# Pairing a minibinder with a strand edge and its neighboring helix

An exposed β-strand edge poses two chemical problems. Its backbone needs hydrogen-bond partners in the right geometry, and the greasy side chains beside it need cover that does not strand nearby charges. This site, on a putative pterin-4-alpha-carbinolamine dehydratase from Microcoleus, posed both for an 84-residue minibinder.

Target sequence: MSSKFVAQNYENSKLKPLSEKEVSQRLQNLPNWTREGKTIKYTHEFKNFVEAVSFVNCLISPSEKAGHHPDIAIAYNRVTISLTTHDAEALTQQDFDLAETISKLVSDWMPGNVCLVVEGSG

Starting binder: SDEWPGKMRIRARGPAEELSEDAVQAFVDNAARNFRAAARALSDDGEVEVEYEVTRSPAPGDDDDGDDEEVEIVIVIRRRRKKH

Predicted complex (target, then binder):
Amino acid sequence: MSSKFVAQNYENSKLKPLSEKEVSQRLQNLPNWTREGKTIKYTHEFKNFVEAVSFVNCLISPSEKAGHHPDIAIAYNRVTISLTTHDAEALTQQDFDLAETISKLVSDWMPGNVCLVVEGSG
Amino acid sequence: SDEWPGKMRIRARGPAEELSEDAVQAFVDNAARNFRAAARALSDDGEVEVEYEVTRSPAPGDDDDGDDEEVEIVIVIRRRRKKH
């Protein structure tokens, strides 16, 4: 009776591998994301290298909040973000949830952005 | 044991002067600051240790000039909860 055997079969739908049909449906809602096998990718060109690096710094907080971390490649002013769920050996809802968040960050991006954490009173 | 650490891999390619040791250090310092700030917003009691490893190599491809470099930054995030 290992912990692996009993608890994990019920755990969560976000780690469940998505079918081919489910992946296709979710990609329809994510323009500019493309699929390569078990990975979805998004490429964006920023004004220059400094802006690309700033954007990657801005990805840290939402990735940590989601508990899901992309692979990131910067080539000059171009950033490529790749998402997959290694434990599932497939795409899962976690990949698409984070992809949606990333798309919104790109859409809201303004040159000179800094990723400030807004401090509230506790 | 503790929770599994998070790992973020960033591969950057560009001219060596844009990937100088000072530029990479500034990036890593900024990233660590943002990571700690995000962790504080999620948990009051947790401490987050951010470790990183930087590997520098000549850029593959070699089609342009030979001054391009590739830097791989692996950031390891450990969440440690203080016992009380």
């Amino acid at each position: 009776m290992s912990s692996k055997f009993v608890a994990q079969n019920y755990e969560n739908s976000k780690l469940k591998p998505l079918s081919e049909k489910e992946v296709s449906q979710r990609l329809q809602n994510l323009p500019n994301w493309t699929r390569e096998g078990k990975t979805i990718k998004y490429t964006h060109e920023f004004k220059n290298f400094v802006e690309a690096v700033s954007f990657v710094n801005c990805l840290i907080s939402p990735s940590e909040k989601a508990g899901h971390h992309p692979d990131i490649a910067i080539a000059y002013n171009r950033v490529t973000i790749s998402l997959t769920t290694h434990d599932a050996e497939a795409l899962t809802q976690q990949d698409f949830d984070l992809a949606e968040t990333i798309s919104k960050l790109v859409s809201d991006w303004m040159p000179g952005n800094v990723c400030l954490v807004v401090e509230g009173s506790g | 044991s503790d929770e599994w650490p998070g790992k973020m891999r960033i591969r950057a390619r560009g001219p060596a002067e844009e990937l100088s040791e000072d530029a990479v250090q500034a990036f890593v310092d900024n990233a660590a600051r943002n990571f700690r700030a995000a962790a504080r917003a999620l948990s009051d009691d947790g401490e987050v240790e951010v470790e990183y490893e930087v590997t520098r190599s000549p850029a593959p491809g070699d089609d342009d000039d030979g001054d391009d470099e590739e830097v791989e930054i692996v950031i390891v995030i450990r969440r440690r909860r203080k016992k009380h």

All structures and changes in binding here came from computation, not experiment. A script chose the swaps, and each variant was compared with the parent sequence, meaning the best design up to that point.

## The paired strand and the helix beside it

The first variant combined p.Arg9Tyr and p.Arg79Tyr. Binder Arg9 shared a backbone hydrogen bond with target Ile72, while binder Arg79 had no steady contact. The pair was predicted to bind worse, with no reliable placement on the target. Tyrosine offers the same backbone groups as arginine, so the contacts did not explain the decline.

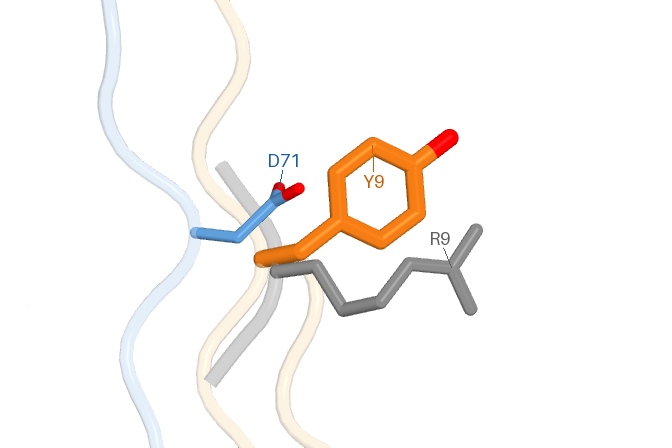
The p.Arg9Tyr swap near target Asp71, with the old side chain gray, the new one orange and target residues blue. Dashes in these pictures mark polar contacts in a single prediction; the text goes by what most predictions agree on, which may be fewer bonds.

Next came p.Met8Trp, p.Phe27Asn and p.Phe35Lys. Binder Met8 had touched target Ile60 and His69, Phe27 had covered target Val53, Val56 and Asn57, and Phe35 had met target Ile60 and Glu64. Predicted binding was far worse, and the pose uncertain. Trading two rings for polar groups probably removed too much hydrophobic cover, though tryptophan's bulk may also have mattered.

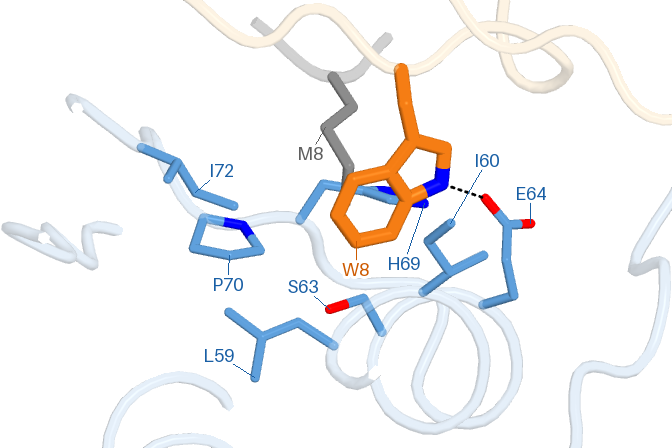
The p.Met8Trp swap among target Ile60, His69, Pro70 and Ile72.

Another variant carried p.Ala12Pro, p.Arg13Met and p.Leu19Ile. Binder Ala12 had rested on target Ile74, Arg13 had paired with the backbone of target Ile74 and Tyr76, and Leu19 had touched target Phe49. It was predicted to bind far worse and found no dependable pose. Proline was the likeliest cause, since it lacks an amide hydrogen and distorts strands.

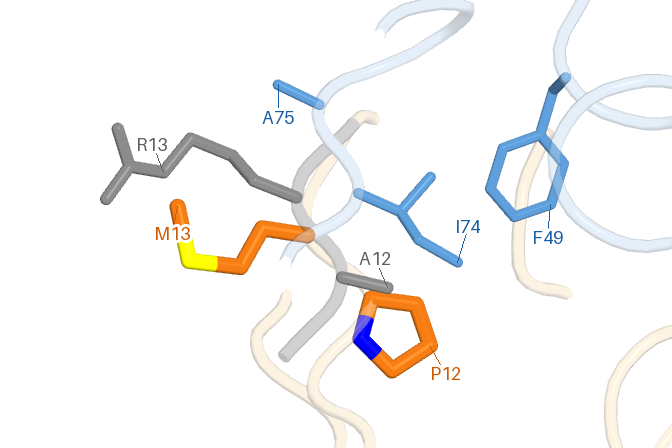
The p.Arg13Met and p.Ala12Pro swaps near target Phe49, Ile74 and Ala75.

With p.Arg11Leu and p.Ala16Arg, one swap fell on a binder residue bonded to the backbone of target Ile72 and Ile74, and the other on a loop residue without steady contact. Predicted binding was about the same, so the parent sequence stayed. Binder Leu11 kept both bonds, suggesting that this position worked mainly through its main chain.

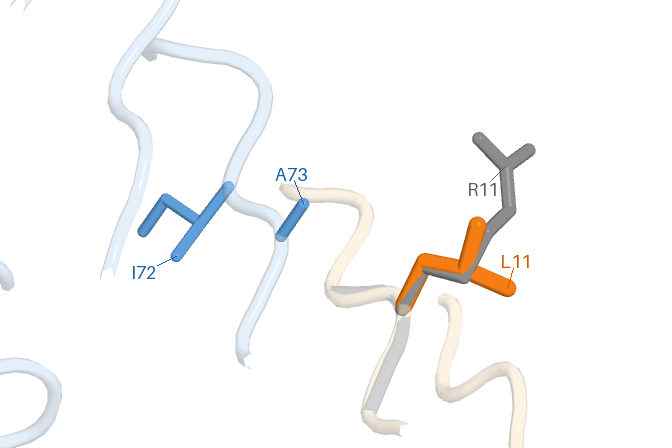
The p.Arg11Leu swap beside target Ile72 and Ala73.

The swaps p.Ile10Pro and p.Asn30Asp replaced binder Ile10, which sat against target Val56 and Ile72, and Asn30, which only grazed target Asn57. This variant was predicted to bind far worse. No trustworthy complex emerged, and proline again seemed the main suspect, this time between two hydrogen-bonding residues.

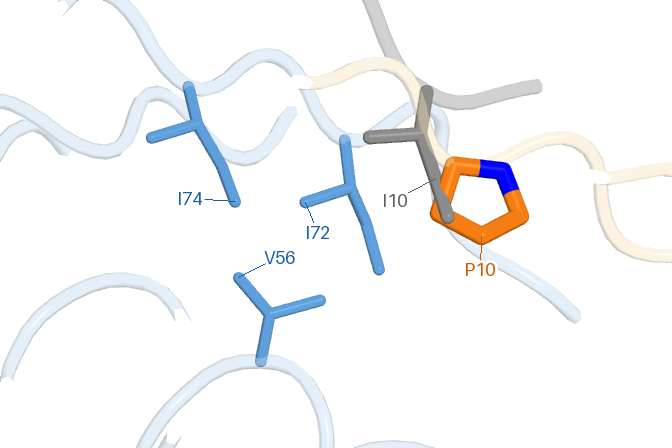
The p.Ile10Pro swap near target Val56, Ile72 and Ile74.

## The face of the target helix

Pairing p.Phe27Met with p.Phe35Arg changed the binder rings over target Val53, Val56 and Asn57 and over target Ile60 and Glu64. The model predicted worse binding and could not place the binder with confidence. Losing both rings, with only a small alanine at binder position 31 between them, may have left the target helix thinly covered.

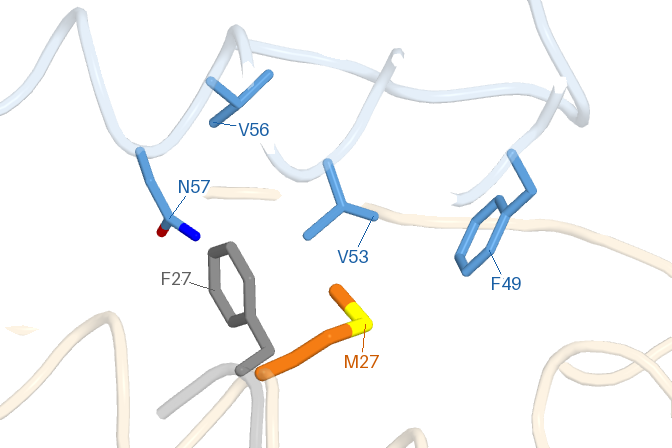
The p.Phe27Met swap near target Phe49, Val53, Val56 and Asn57.

The same p.Phe27Met swap, removing the ring over target Val53, Val56 and Asn57, was then joined by p.Arg40Glu at a binder position without steady contact. Binding was predicted to be far worse, with the pose unresolved. Reduced cover could have contributed, as could a charge reversal that unsettled the binder's own helix.

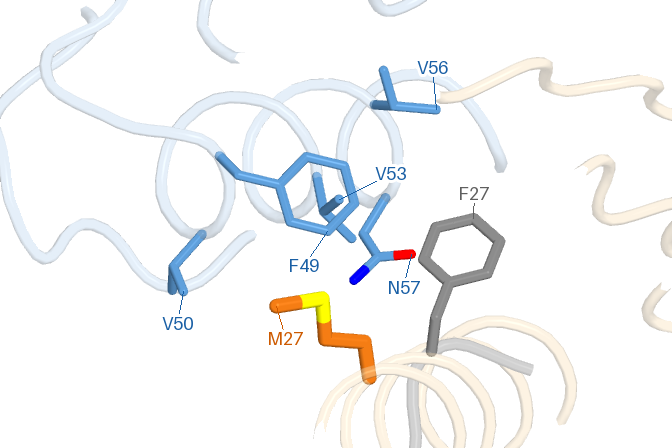
The p.Phe27Met swap with target Phe49, Val50, Val53, Val56 and Asn57.

A triple variant introduced p.Met8Gln, p.Arg13Ile and p.Phe27Ser. The old binder residues had met target Ile60 and His69, the backbone of target Ile74 and Tyr76, and the patch around target Val53, respectively. It was predicted to bind far worse and lacked a credible pose. Glutamine and serine were probably poor replacements for nonpolar side chains on these greasy surfaces.

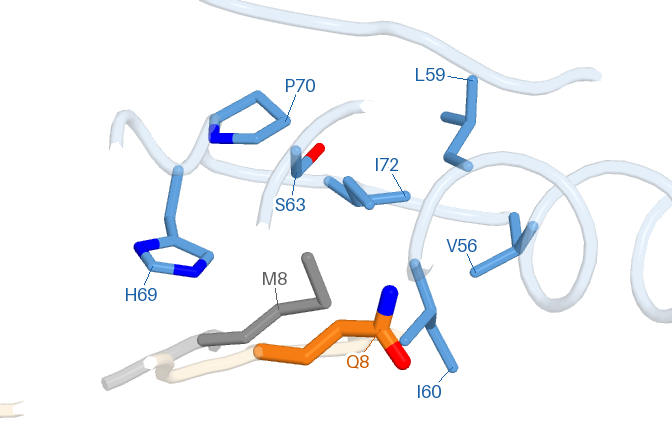
The p.Met8Gln swap, laid onto the parent's pose, near target Ile60, His69 and Ile72.

## The Phe49 corner and the center of the site

Two loop swaps followed, p.Glu18Leu and p.Gly61Pro. Binder Glu18 had leaned on target Phe49, and binder Gly61 had no steady contact. The variant was predicted to bind better and became the parent sequence. Leu18 still touched target Phe49, and binder Met8 now reached target Pro70. Leucine plausibly suited an aromatic neighbor better than a carboxylate did, although proline may have helped by stiffening its loop.

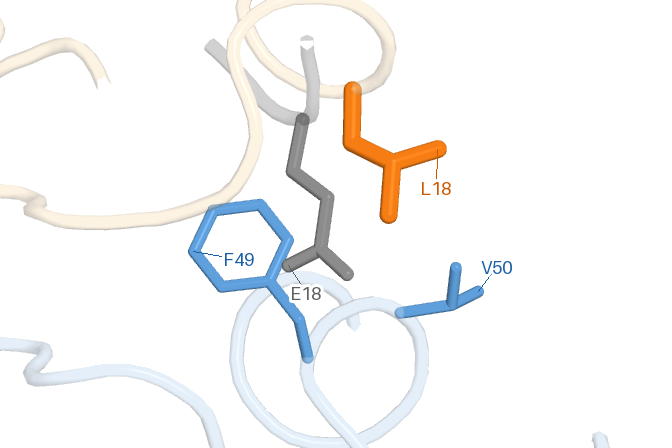
The p.Glu18Leu swap beside target Phe49 and Val50.

Then came p.Arg11Ile, p.Phe27Met and p.Ala31Phe. Binder Arg11 had paired with target Ile72 and Ile74, Phe27 had covered target Val53, Val56 and Asn57, and Ala31 had hardly reached target Ile60. Predicted binding improved, and all three swaps were carried forward.

Binder Ile11 kept the backbone bonds, Met27 touched only target Val53, and Phe31 spread across target Val53, Val56, Asn57 and Ile60. Binder Asn34 also took over from Asn30 in hydrogen-bonding to target Asn57. The new central ring probably assumed Phe27's job, which would explain why methionine was now acceptable, though no swap was tested alone.

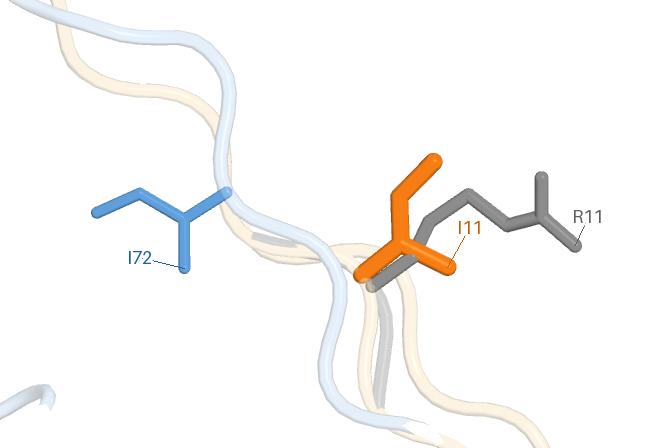
The p.Arg11Ile swap beside target Ile72.

In the variant with p.Ala12Tyr and p.Asn34Tyr, binder Ala12 had touched target Ile74, while Asn34 had bonded to target Asn57 and touched Ile60. The prediction was for far worse binding. Binder Tyr12 added target Phe49, and Tyr34 reached target Cys115 and Val117 but lost the Asn57 bond. Binder Ile10 also left target Ile72, and Leu18 left target Phe49, so the large rings may have displaced well-fitted neighbors.

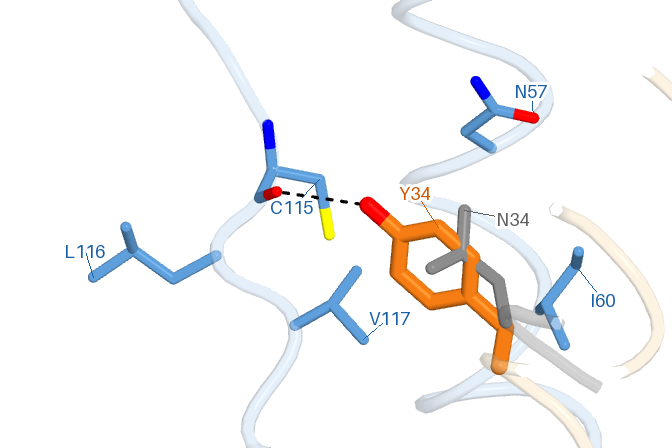
The p.Asn34Tyr swap among target Asn57, Ile60, Cys115 and Val117.

The swaps p.Met27Gln and p.Phe31Asn altered the binder residues covering target Val53 and, for Phe31, Val56, Asn57 and Ile60 too. This variant was predicted to bind far worse, and no convincing pose was found. Two polar amides were probably unable to shield the hydrophobic center of the site.

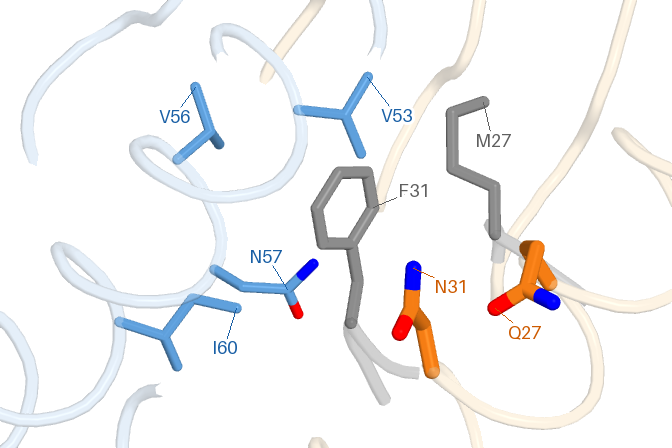
The p.Phe31Asn and p.Met27Gln swaps, laid onto the parent's pose, over target Val53, Val56, Asn57 and Ile60.

## Around Ile60 and along the strand

Leucine entered twice with p.Met8Leu and p.Ala38Leu. Binder Met8 had touched target Ile60 and His69, and Ala38 had touched target Ser61 and Glu64. Worse binding was predicted. Leu8 no longer reached target His69, and although Leu38 kept alanine's partners, binder Leu42 lost target Glu64 and Lys65. Branching may have shortened the reach at position 8, while bulk at 38 may have propped the helices apart.

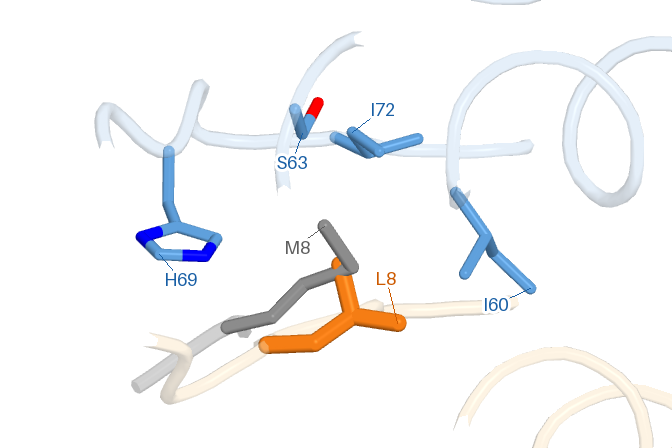
The p.Met8Leu swap near target Ile60, Ser63, His69 and Ile72.

The combination p.Arg9Tyr and p.Ala12Val changed binder residues that had bonded to target Ile72 and rested on target Ile74, respectively. Predicted binding barely moved, and neither swap was kept. Tyr9 preserved the backbone bond and Val12 added target Phe49, but binder Arg79 lost a salt bridge it had by then formed with target Glu64. Such gains and losses may have canceled.

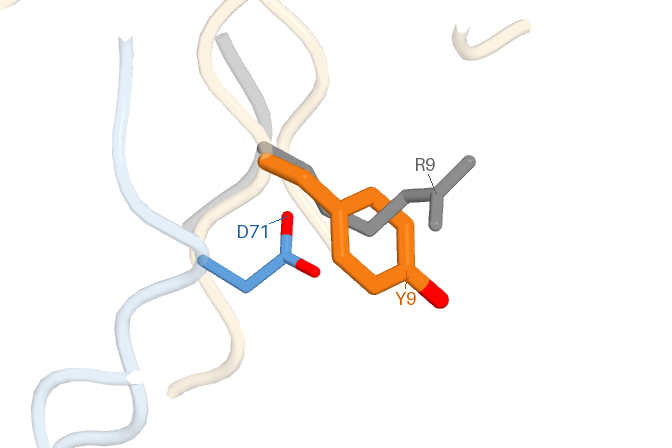
The p.Arg9Tyr swap next to target Asp71.

Another pair was p.Phe31Trp and p.Leu42Arg. Binder Phe31 had covered target Val53, Val56, Asn57 and Ile60, and Leu42 had touched target Glu64 and Lys65. The variant was predicted to bind worse. Trp31 additionally reached target Ile74 and Arg42 bonded to the backbone of target Glu64, while binder Arg79 lost its salt bridge. Crowding by tryptophan or repulsion from target Lys65 could have outweighed the gains.

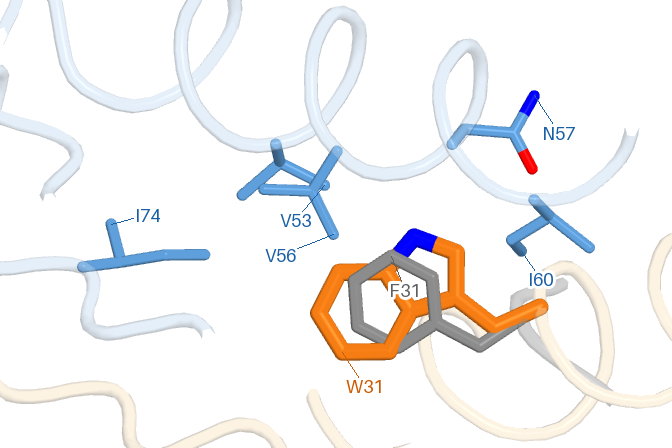
The p.Phe31Trp swap among target Val53, Val56, Asn57, Ile60 and Ile74.

For p.Arg13Trp and p.Leu18Val, the old binder arginine had paired with target Ile74 and Tyr76 and touched Ala75, and the leucine had met target Phe49. Binding was predicted to weaken. Both replacements kept those partners, but binder Ala12 lost target Ile74 and binder Glu70 stopped packing against target Tyr76. The changes in size may have loosened this end of the interface.

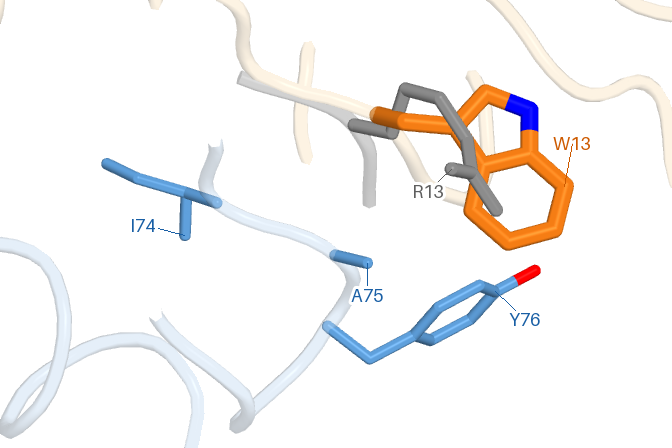
The p.Arg13Trp swap beside target Ile74, Ala75 and Tyr76.

## The charged end of the target helix

The swaps p.Pro5Val and p.Ala41Glu involved two binder residues with no steady target contact. Predicted binding was essentially unchanged, and the parent sequence stood. Val5 stayed clear of the target, while Glu41 formed a salt bridge with target Lys65. Exposed ion pairs often gain little because water already solvates both charges, which may have applied here.

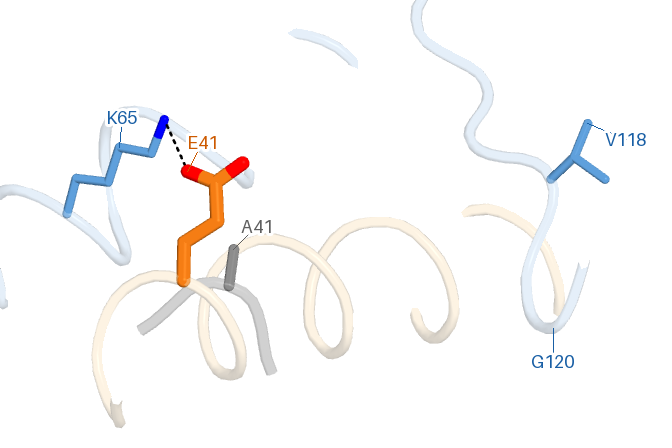
The p.Ala41Glu swap near target Lys65, Val118 and Gly120.

One variant joined p.Ala12Val with p.Phe35Arg. Binder Ala12 had touched target Ile74, and Phe35 had lain against target Ile60 and Glu64. It was predicted to bind better, and both swaps were kept. Val12 added target Phe49. Arg35 retained the ring's partners, formed a salt bridge with target Glu64 and hydrogen-bonded to target His69.

Arginine's long carbon chain and charged tip plausibly suited this boundary between greasy and polar surface. Its earlier setback had come before binder Phe31 was there to cover target Ile60. Val12 had previously appeared in a neutral variant, which hinted at Arg35 as the larger contributor without isolating it.

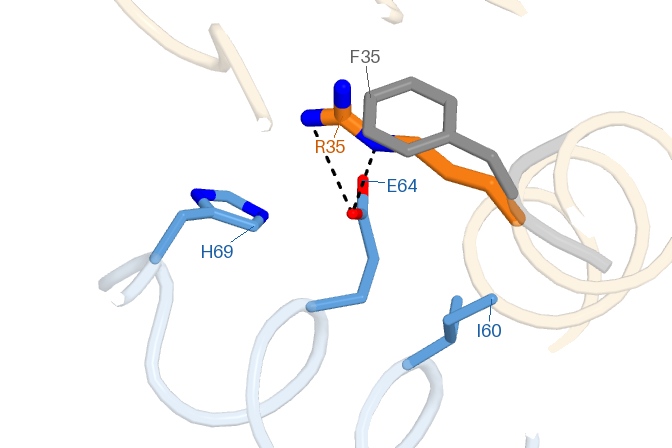
The p.Phe35Arg swap among target Ile60, Glu64 and His69.

## What this target wants from a binder

That variant was the overall best, predicted to bind far better than the starting design and with a confidently modelled interface. It carried p.Arg11Ile, p.Ala12Val, p.Glu18Leu, p.Phe27Met, p.Ala31Phe, p.Phe35Arg and p.Gly61Pro.

Final binder: SDEWPGKMRIIVRGPAELLSEDAVQAMVDNFARNRRAAARALSDDGEVEVEYEVTRSPAPPDDDDGDDEEVEIVIVIRRRRKKH

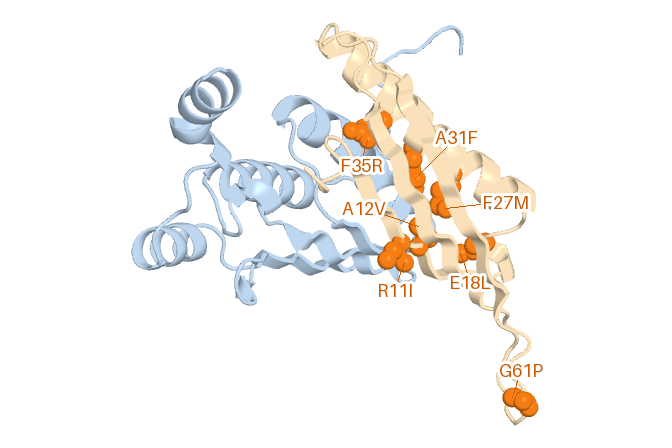
The whole final complex, with the target pale blue, the binder pale orange and side chains that differ from the start as orange spheres.

The predictions favored an unbroken binder strand, with positions 9, 11 and 13 bonding to the backbone of target Ile72, Ile74 and Tyr76. Positions 9 and 11 tolerated different side chains. Around them, the preferred residues were nonpolar and modest in size: binder Met8 against target Ile60 and His69, Ile10 against target Val56 and Ile72, and Val12, Leu18 and Leu19 around target Phe49.

On the binder helix, the predictions favored phenylalanine at 31, backed by methionine at 27, over the target patch of Val53, Val56 and Ile60. With that cover in place, binder Asn34 and Arg35 supplied polar partners for target Asn57, Glu64 and His69, while small Ala38 and nonpolar Leu42 fitted the end of the target helix.

Changes to avoid, judging from variants that each combined swaps, were proline in the paired strand, polar residues at binder positions 27 and 31, and extra bulk such as tyrosine at 12 and 34. Additional contacts did not reliably improve predicted binding, especially when neighboring residues lost theirs.